# Side-chain edits to a minibinder for a glucose-6-phosphate dehydrogenase NAD-binding domain

The target is a glucose-6-phosphate dehydrogenase NAD-binding domain-containing protein from Oscillatoriales.

Target sequence: MAKTLILHGSSGDLSQRQILPALLILHKTGQLNSMKIIALAMEPWDTDTFASKMWEAMLAKNSVPKGYTESDWLDFVQEKVLYMNLNLEVSDEKQVA

Starting binder sequence: MSIEELLKKIIKNPKKVEDPSSSSKYIVYEEDKEIVKKIIEKAEKKAEELGIKGAKIIYILIDDDGVFVLVLSNNIWHVFSIDLEDQ

Backbone model:
Amino acid sequence: MAKTLILHGSSGDLSQRQILPALLILHKTGQLNSMKIIALAMEPWDTDTFASKMWEAMLAKNSVPKGYTESDWLDFVQEKVLYMNLNLEVSDEKQVA
Amino acid sequence: MSIEELLKKIIKNPKKVEDPSSSSKYIVYEEDKEIVKKIIEKAEKKAEELGIKGAKIIYILIDDDGVFVLVLSNNIWHVFSIDLEDQ
Repeated sequence: MAKTLILHGSSGDLSQRQILPALLILHKTGQLNSMKIIALAMEPWDTDTFASKMWEAMLAKNSVPKGYTESDWLDFVQEKVLYMNLNLEVSDEKQVA
Repeated sequence: MSIEELLKKIIKNPKKVEDPSSSSKYIVYEEDKEIVKKIIEKAEKKAEELGIKGAKIIYILIDDDGVFVLVLSNNIWHVFSIDLEDQ
């Protein structure tokens, strides 16, 4: 069975400085195994936008692990991450846009 | 212990329940049970705010830059942060 990790506040400062860099390292060292990440936050982004925004944020905060490239990051996100915007429901109940 | 080592631990042994004080170098150094209880209460309140039903706190890591909470609910791991403020 696939394991799921839900990262709350995935667009925030602690995610940028600590959690996403750690997950990237675990992925590249083969230690994530079958785990998949659901990244939750409020920004109206898709997963590709989340990836680019978080890469820029990690660079700005100097939290990119030494020796890791944008290609490493994008491969990790593509393979392991699904971003879900908590406000993205398009039902009648999602009138707060 | 780093957030990387803590994450690796939950990946390897997902059902282990431990006293949070054994998983955090700040909790270990403080040995203050009242501080640990307050942090656990904040983590429980945050889990409720996030809608994590049946949340069981497995690990709390206290670092100078943040407090990370790892919670198990319905075989799903959740990671979130809380603000630790000294009052």

All structures and outcomes described here are computed predictions, and none has been checked by experiment.

## The first helix and the binder's sheet

The first candidate carries I3L/K16F/F68A/W77Y. In the starting binder, helical I3 contacts target Q18, K16 has no stable partner, and F68 on the third strand covers target L14, Q18 and I19. W77, on the fourth strand, rests on target L5 and forms backbone hydrogen bonds with target T4 and I6.

The modelled interface improves, and this candidate becomes the current lead. Y77 keeps the strand pairing and adds target A2 and M35, while A68 retains only target L14. L3 grazes target L26, and F16 makes no lasting contact. The binder also shifts, bringing its D63 into a salt bridge with target R17. Less bulk at 68 and 77 may permit this seating, although no edit can be credited alone.

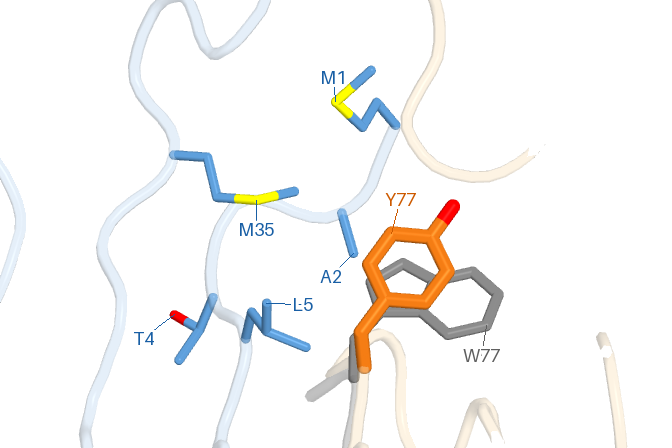
W77Y beside target A2, T4, L5 and M35, with the old side chain in gray, the new one in orange and target residues in blue. In every panel, a dashed line is a polar contact in that particular model; some don't hold up in repeat predictions, and the text doesn't count them.

The next candidate is L6E/D63E/H78R/V79I. Binder L6 lies against target L26, and D63 pairs with target R17 and hydrogen-bonds to Q18. On the fourth strand, H78 contacts target I6 and hydrogen-bonds to H8, while V79 packs against target L7 and I19 and pairs with the backbone of I6 and H8.

Predicted binding is sharply reduced, and no reliable complex emerges. A charge beside target L26, or longer side chains at two polar contacts, could be responsible.

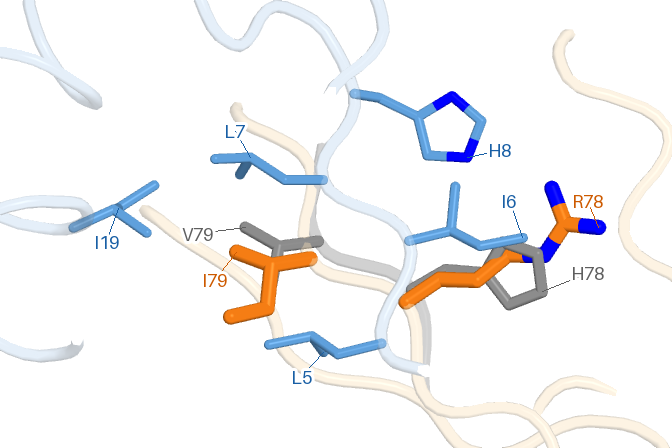
V79I and H78R with target L5, I6, L7, H8 and I19.

In L3A/D63A/F80E, the binder residues replaced are L3, at the edge of target L26, D63, the partner of target R17 and Q18, and F80, which lies against target H8.

The modelled interface deteriorates greatly, leaving the binder's placement uncertain. Alanine cannot form the salt bridge and glutamate lacks an aromatic face, so several losses may be compounded.

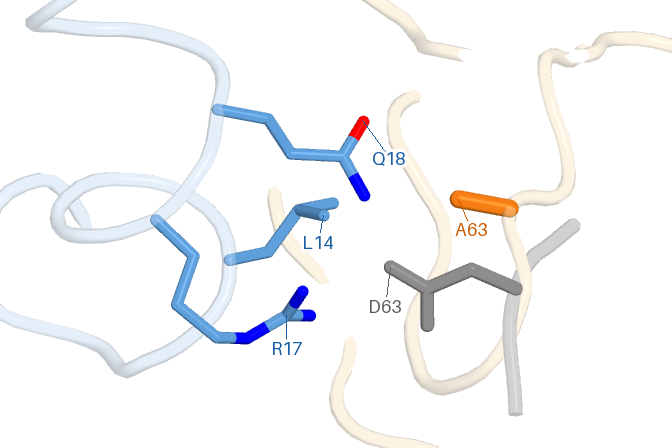
D63A with target L14, R17 and Q18.

V79I is then made alone. The lead's valine sits in the paired strand, its side chain against target L7 and I19.

Predicted affinity rises, and the edit is carried forward. I79 preserves those contacts and the backbone hydrogen bonds, and also reaches target L5. Isoleucine keeps the β-branching that suits a strand, and its extra carbon probably fills hydrophobic space. The earlier loss with L6E/D63E/H78R/V79I therefore likely arose from the other edits.

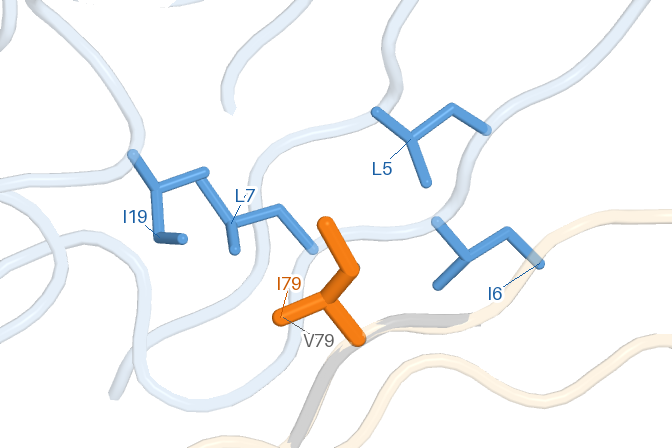
V79I with target L5, I6, L7 and I19.

## The helix face and the flanking loops

L7A/I11L/V67A/N75R alters mostly light contacts. Binder L7 brushes target A22 and L26, and V67 brushes target L14. In the loops, I11 packs against target A22 and N75 against target A2.

This candidate is predicted to bind more weakly than the current lead. Neither alanine holds a contact, L11 only skims target Q18 and I19, and R75 skims target A2 and K3. Binder I10 moves from target A22 to I19 and L23, and L3 leaves target L5, suggesting that the helix settles less favorably.

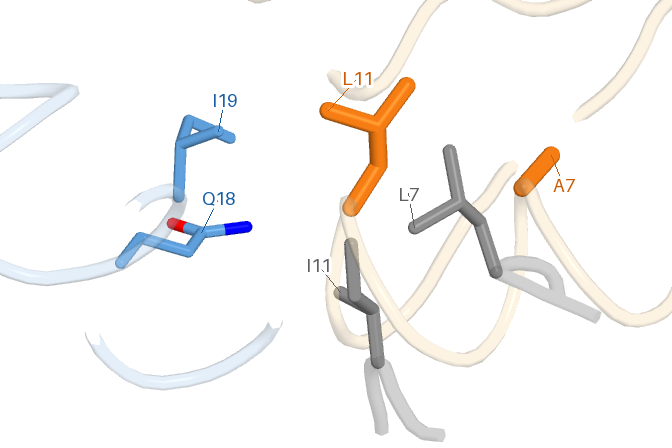
I11L and L7A near target Q18 and I19, with the old binder superposed on the new pose.

The following candidate is S2T/L7V/A68P/H78F. Binder S2 lightly touches target M1, and L7 does the same at target A22 and L26. A68 contacts target L14, and H78 lies on target I6 and H8, hydrogen-bonding to the latter.

Predicted affinity falls steeply, with no well-defined docking. Proline tends to disrupt a strand, and phenylalanine cannot supply histidine's side-chain hydrogen bonding. Either could explain the result.

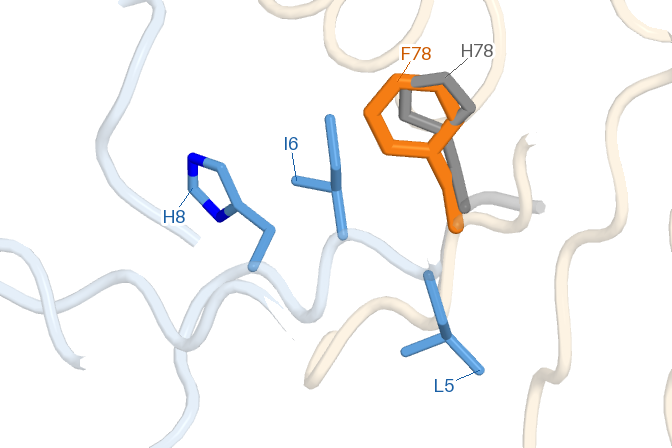
H78F with target L5, I6 and H8.

L3M/L50R/N75I replaces binder L3, which now rests on target L5, L50 in the second helix, which contacts target H8, and N75, next to target A2.

The combination is predicted to impair binding severely, and the model cannot place the binder reliably. Arginine puts a charge where leucine packed against the histidine, and isoleucine may fit the loop poorly, but neither effect is separable from that of the more flexible methionine.

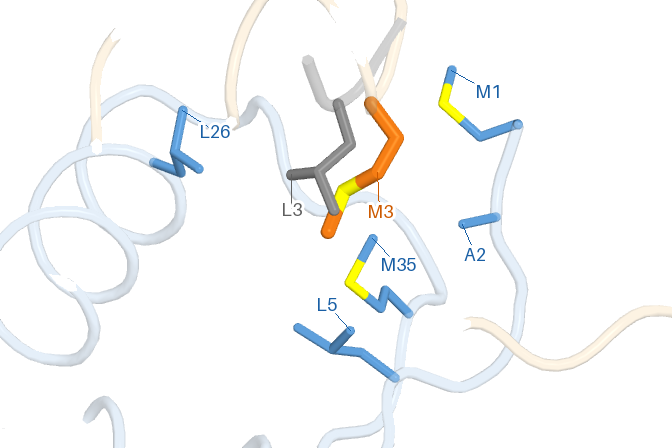
L3M with target M1, A2, L5, L26 and M35.

In I10T/P14A/N75D, binder I10 starts out against target A22, I25 and L26. The loop residue P14 has no persistent contact, and N75 adjoins target A2.

Predicted binding is improved, making this the current lead. T10 keeps target A22 and I25 but releases L26, A14 grazes target Q18, and D75 stays loosely beside target A2. Elsewhere, binder N13 gains a hydrogen bond to target Q18 and L3 reaches target M35. A smaller residue at 10 and a loop freed of proline may together let the helix settle better.

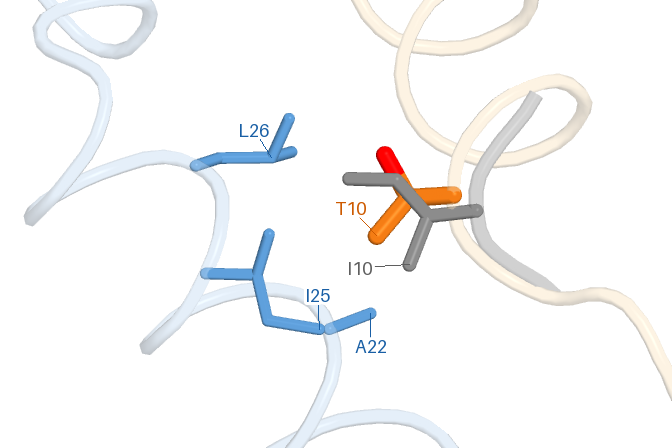
I10T with target A22, I25 and L26.

L3F/S81D changes binder L3, which contacts target L5 and M35, and S81, a fourth-strand residue at the margin of target L14.

The candidate is predicted to bind more tightly and replaces the lead. F3 retains both partners and adds target L23 and L32, whereas D81 remains peripheral. Binder L61 also comes to rest on target L14. The broad ring plausibly fills a hydrophobic pocket that leucine only partly occupied, though a contribution from D81 cannot be excluded.

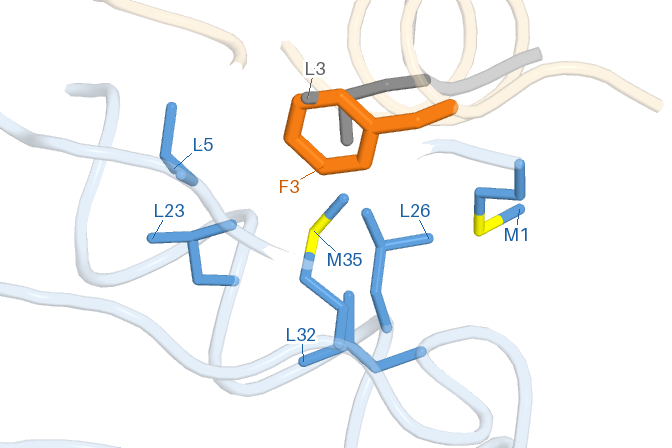
L3F with target L5, L23, L26, L32 and M35.

## Around target L14 and the paired strands

A14G/L61E edits binder A14, in slight contact with target Q18, and L61, which extends from the second strand onto target L14.

Predicted binding is greatly reduced. G14 makes no stable contact, and E61 leaves target L14 and only brushes Q18. A new salt bridge between binder D65 and target R17 does not compensate. Lost hydrophobic cover for the target leucine is a likely cause, and glycine may also loosen the loop.

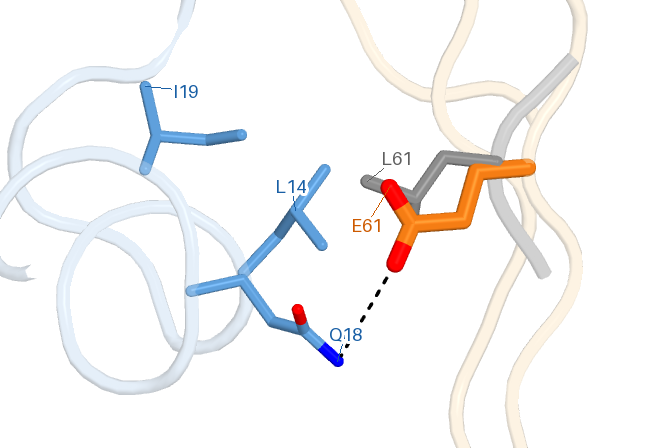
L61E with target L14, Q18 and I19.

Next comes L7I/Y77K/I79P/D81Y. Binder L7 skims target A22, L23 and L26, and D81 skims target L14. Y77 contacts target A2, L5 and M35, I79 contacts target L5, L7 and I19, and both pair with the target backbone.

The modelled interface deteriorates drastically, with no credible bound arrangement. Proline lacks the amide hydrogen used in strand pairing, and lysine brings a charge to a nonpolar patch, so the paired strand is the probable site of damage.

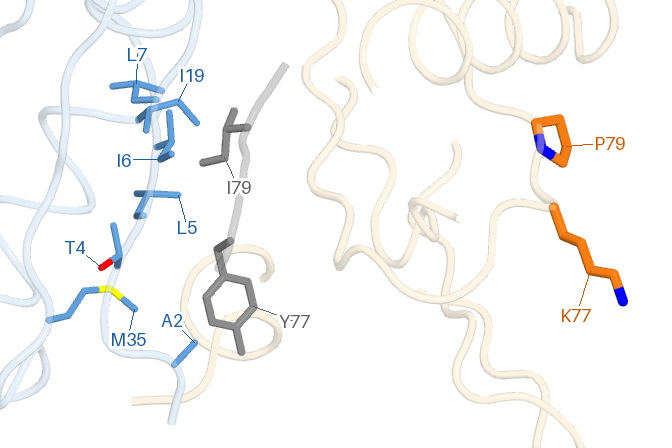
I79P and Y77K with target T4, L5, I6, L7, I19 and M35, with the variant superposed on the earlier design's pose.

In L6N/I11F/I79Y, the outgoing binder residues are L6, against target L26 and Q31, I11, against target Q18 and A22, and I79, against target L5, L7 and I19.

Predicted affinity falls. N6 hydrogen-bonds to target Q31 but gives up L26, and F11 keeps the same partners as isoleucine. Y79 maintains strand pairing yet loses target L5, while binder L61 and A68 both lose target L14. The bulky tyrosine may hold the sheet slightly away from the target.

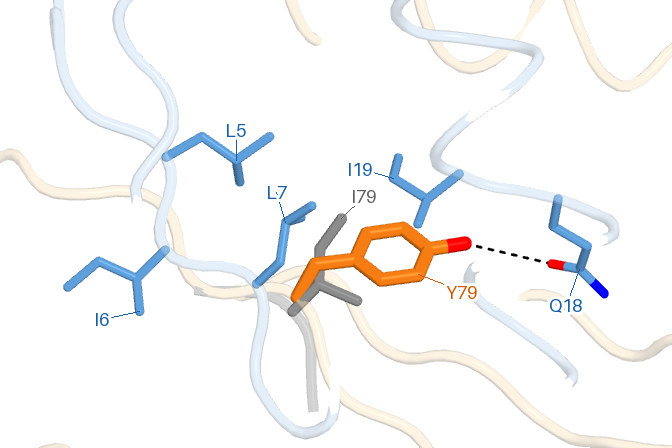
I79Y with target L5, L7, Q18 and I19.

A68I/F80T replaces binder A68, on target L14, and F80, on target H8.

The pair is predicted to impair binding strongly. I68 spreads over target L14, Q18 and I19, as the original phenylalanine did, and T80 still touches target H8. Binder D65 gains a salt bridge to target R17, but L61 loses target L14. Added bulk at 68 may crowd out that leucine, and threonine offers the histidine less surface than a ring. More contacts at one position need not mean a better fit.

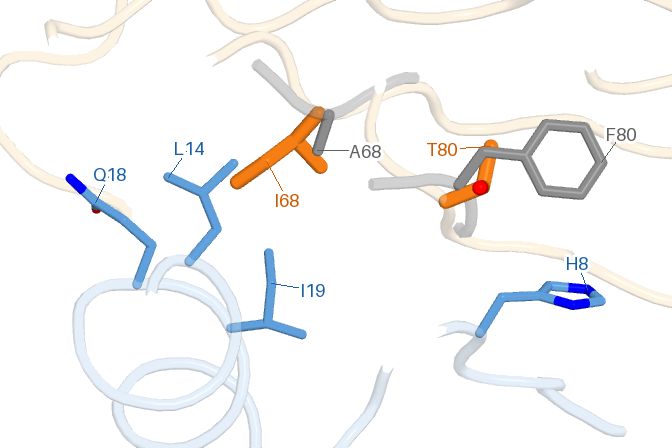
A68I and F80T with target H8, L14, Q18 and I19.

I11V/L61G shortens binder I11, which contacts target Q18 and A22, and L61, which covers target L14.

This candidate is predicted to bind far more weakly. V11 keeps only target Q18, and G61 has no lasting contact. As with L61E, a large loss accompanies removal of this leucine, suggesting that its packing matters, although neither candidate isolates it.

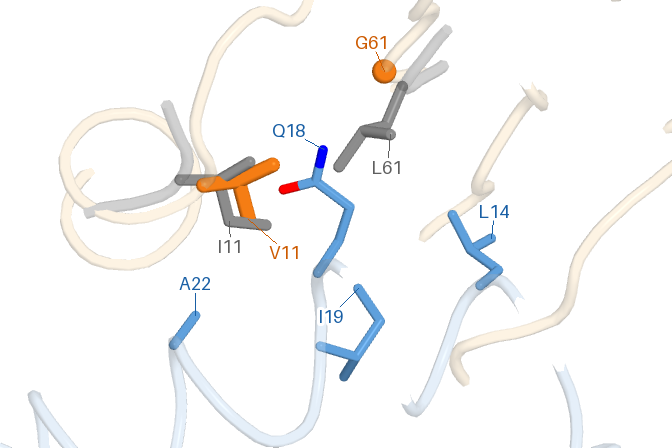
I11V and L61G with target L14, Q18, I19 and A22.

V67I enlarges a third-strand binder residue that only grazes target L14.

Predicted binding is essentially unchanged, and the current lead keeps valine. I67 makes the same marginal contact, so its extra carbon apparently finds little to pack against.

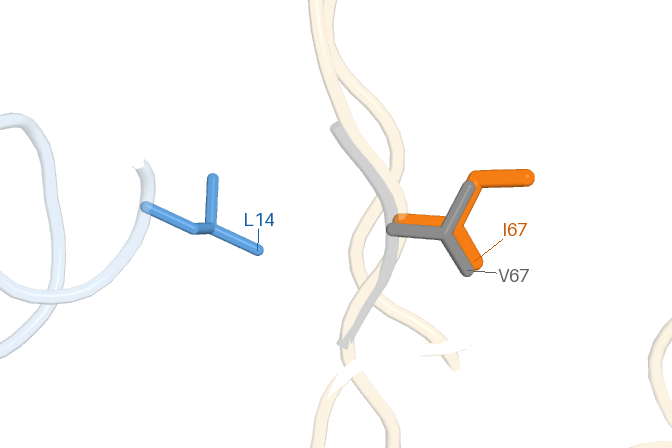
V67I with target L14.

F3I/A68F/H78P restores two starting residues and alters the fourth strand. Binder F3 sits among target L5, L23, L32 and M35, A68 touches target L14, and H78 contacts target I6 and hydrogen-bonds to H8.

Predicted affinity falls sharply, and no dependable pose remains. Proline probably distorts the paired strand, while the reversions may underfill the pocket at 3 and crowd position 68.

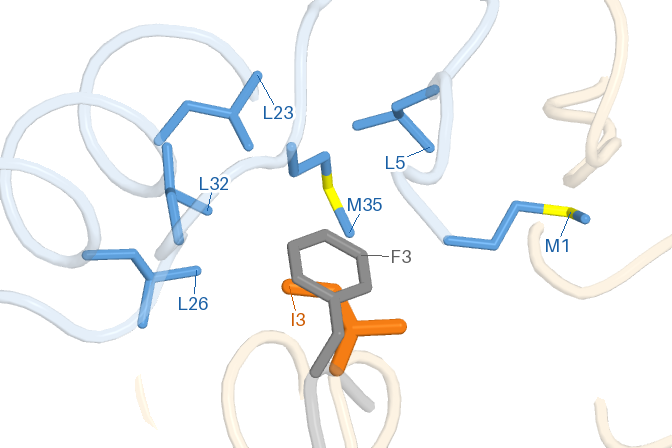
F3I with target L5, L23, L26, L32 and M35.

## The interface as a whole

The best design is the lead established by L3F/S81D. It differs from the start by I3F/I10T/P14A/K16F/F68A/N75D/W77Y/V79I/S81D and is predicted to bind much more tightly, through a confidently modelled interface.

Final binder sequence: MSFEELLKKTIKNAKFVEDPSSSSKYIVYEEDKEIVKKIIEKAEKKAEELGIKGAKIIYILIDDDGVAVLVLSNDIYHIFDIDLEDQ

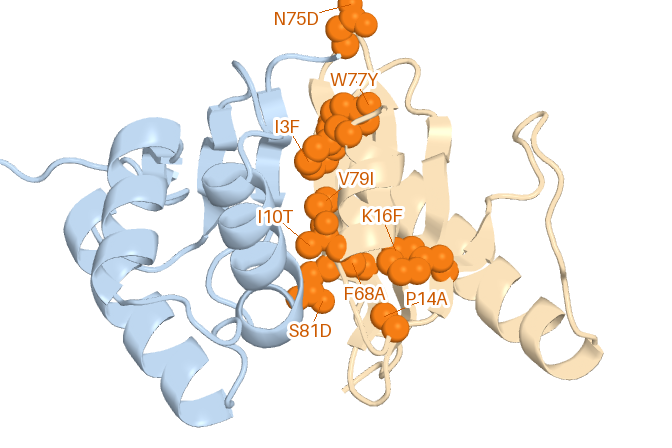
The final complex, with the target in pale blue, the binder in pale orange and side chains that differ from the start as orange spheres.

The predictions favor a binder whose fourth strand pairs with target T4, I6 and H8 through positions 77 and 79. Isoleucine at 79, against target L5, L7 and I19, is the only improvement isolated by a single edit, so the other preferences are inferred from combinations. Tyrosine suits 77, and H78, F80 and L50 are best kept around target H8.

On the helix side, the models favor phenylalanine at binder position 3 for the pocket of target L5, L23, L32 and M35. They also favor leucine at 6 against target L26, and threonine at 10 and isoleucine at 11 around target A22. Target L14 appears best served by binder L61 with a small alanine at 68, and target R17 and Q18 by aspartate at 63. The changes to avoid are proline in the binder's strands, charges at its hydrophobic contacts, extra bulk at 68, a large ring at 79, and loss of the leucine at 61.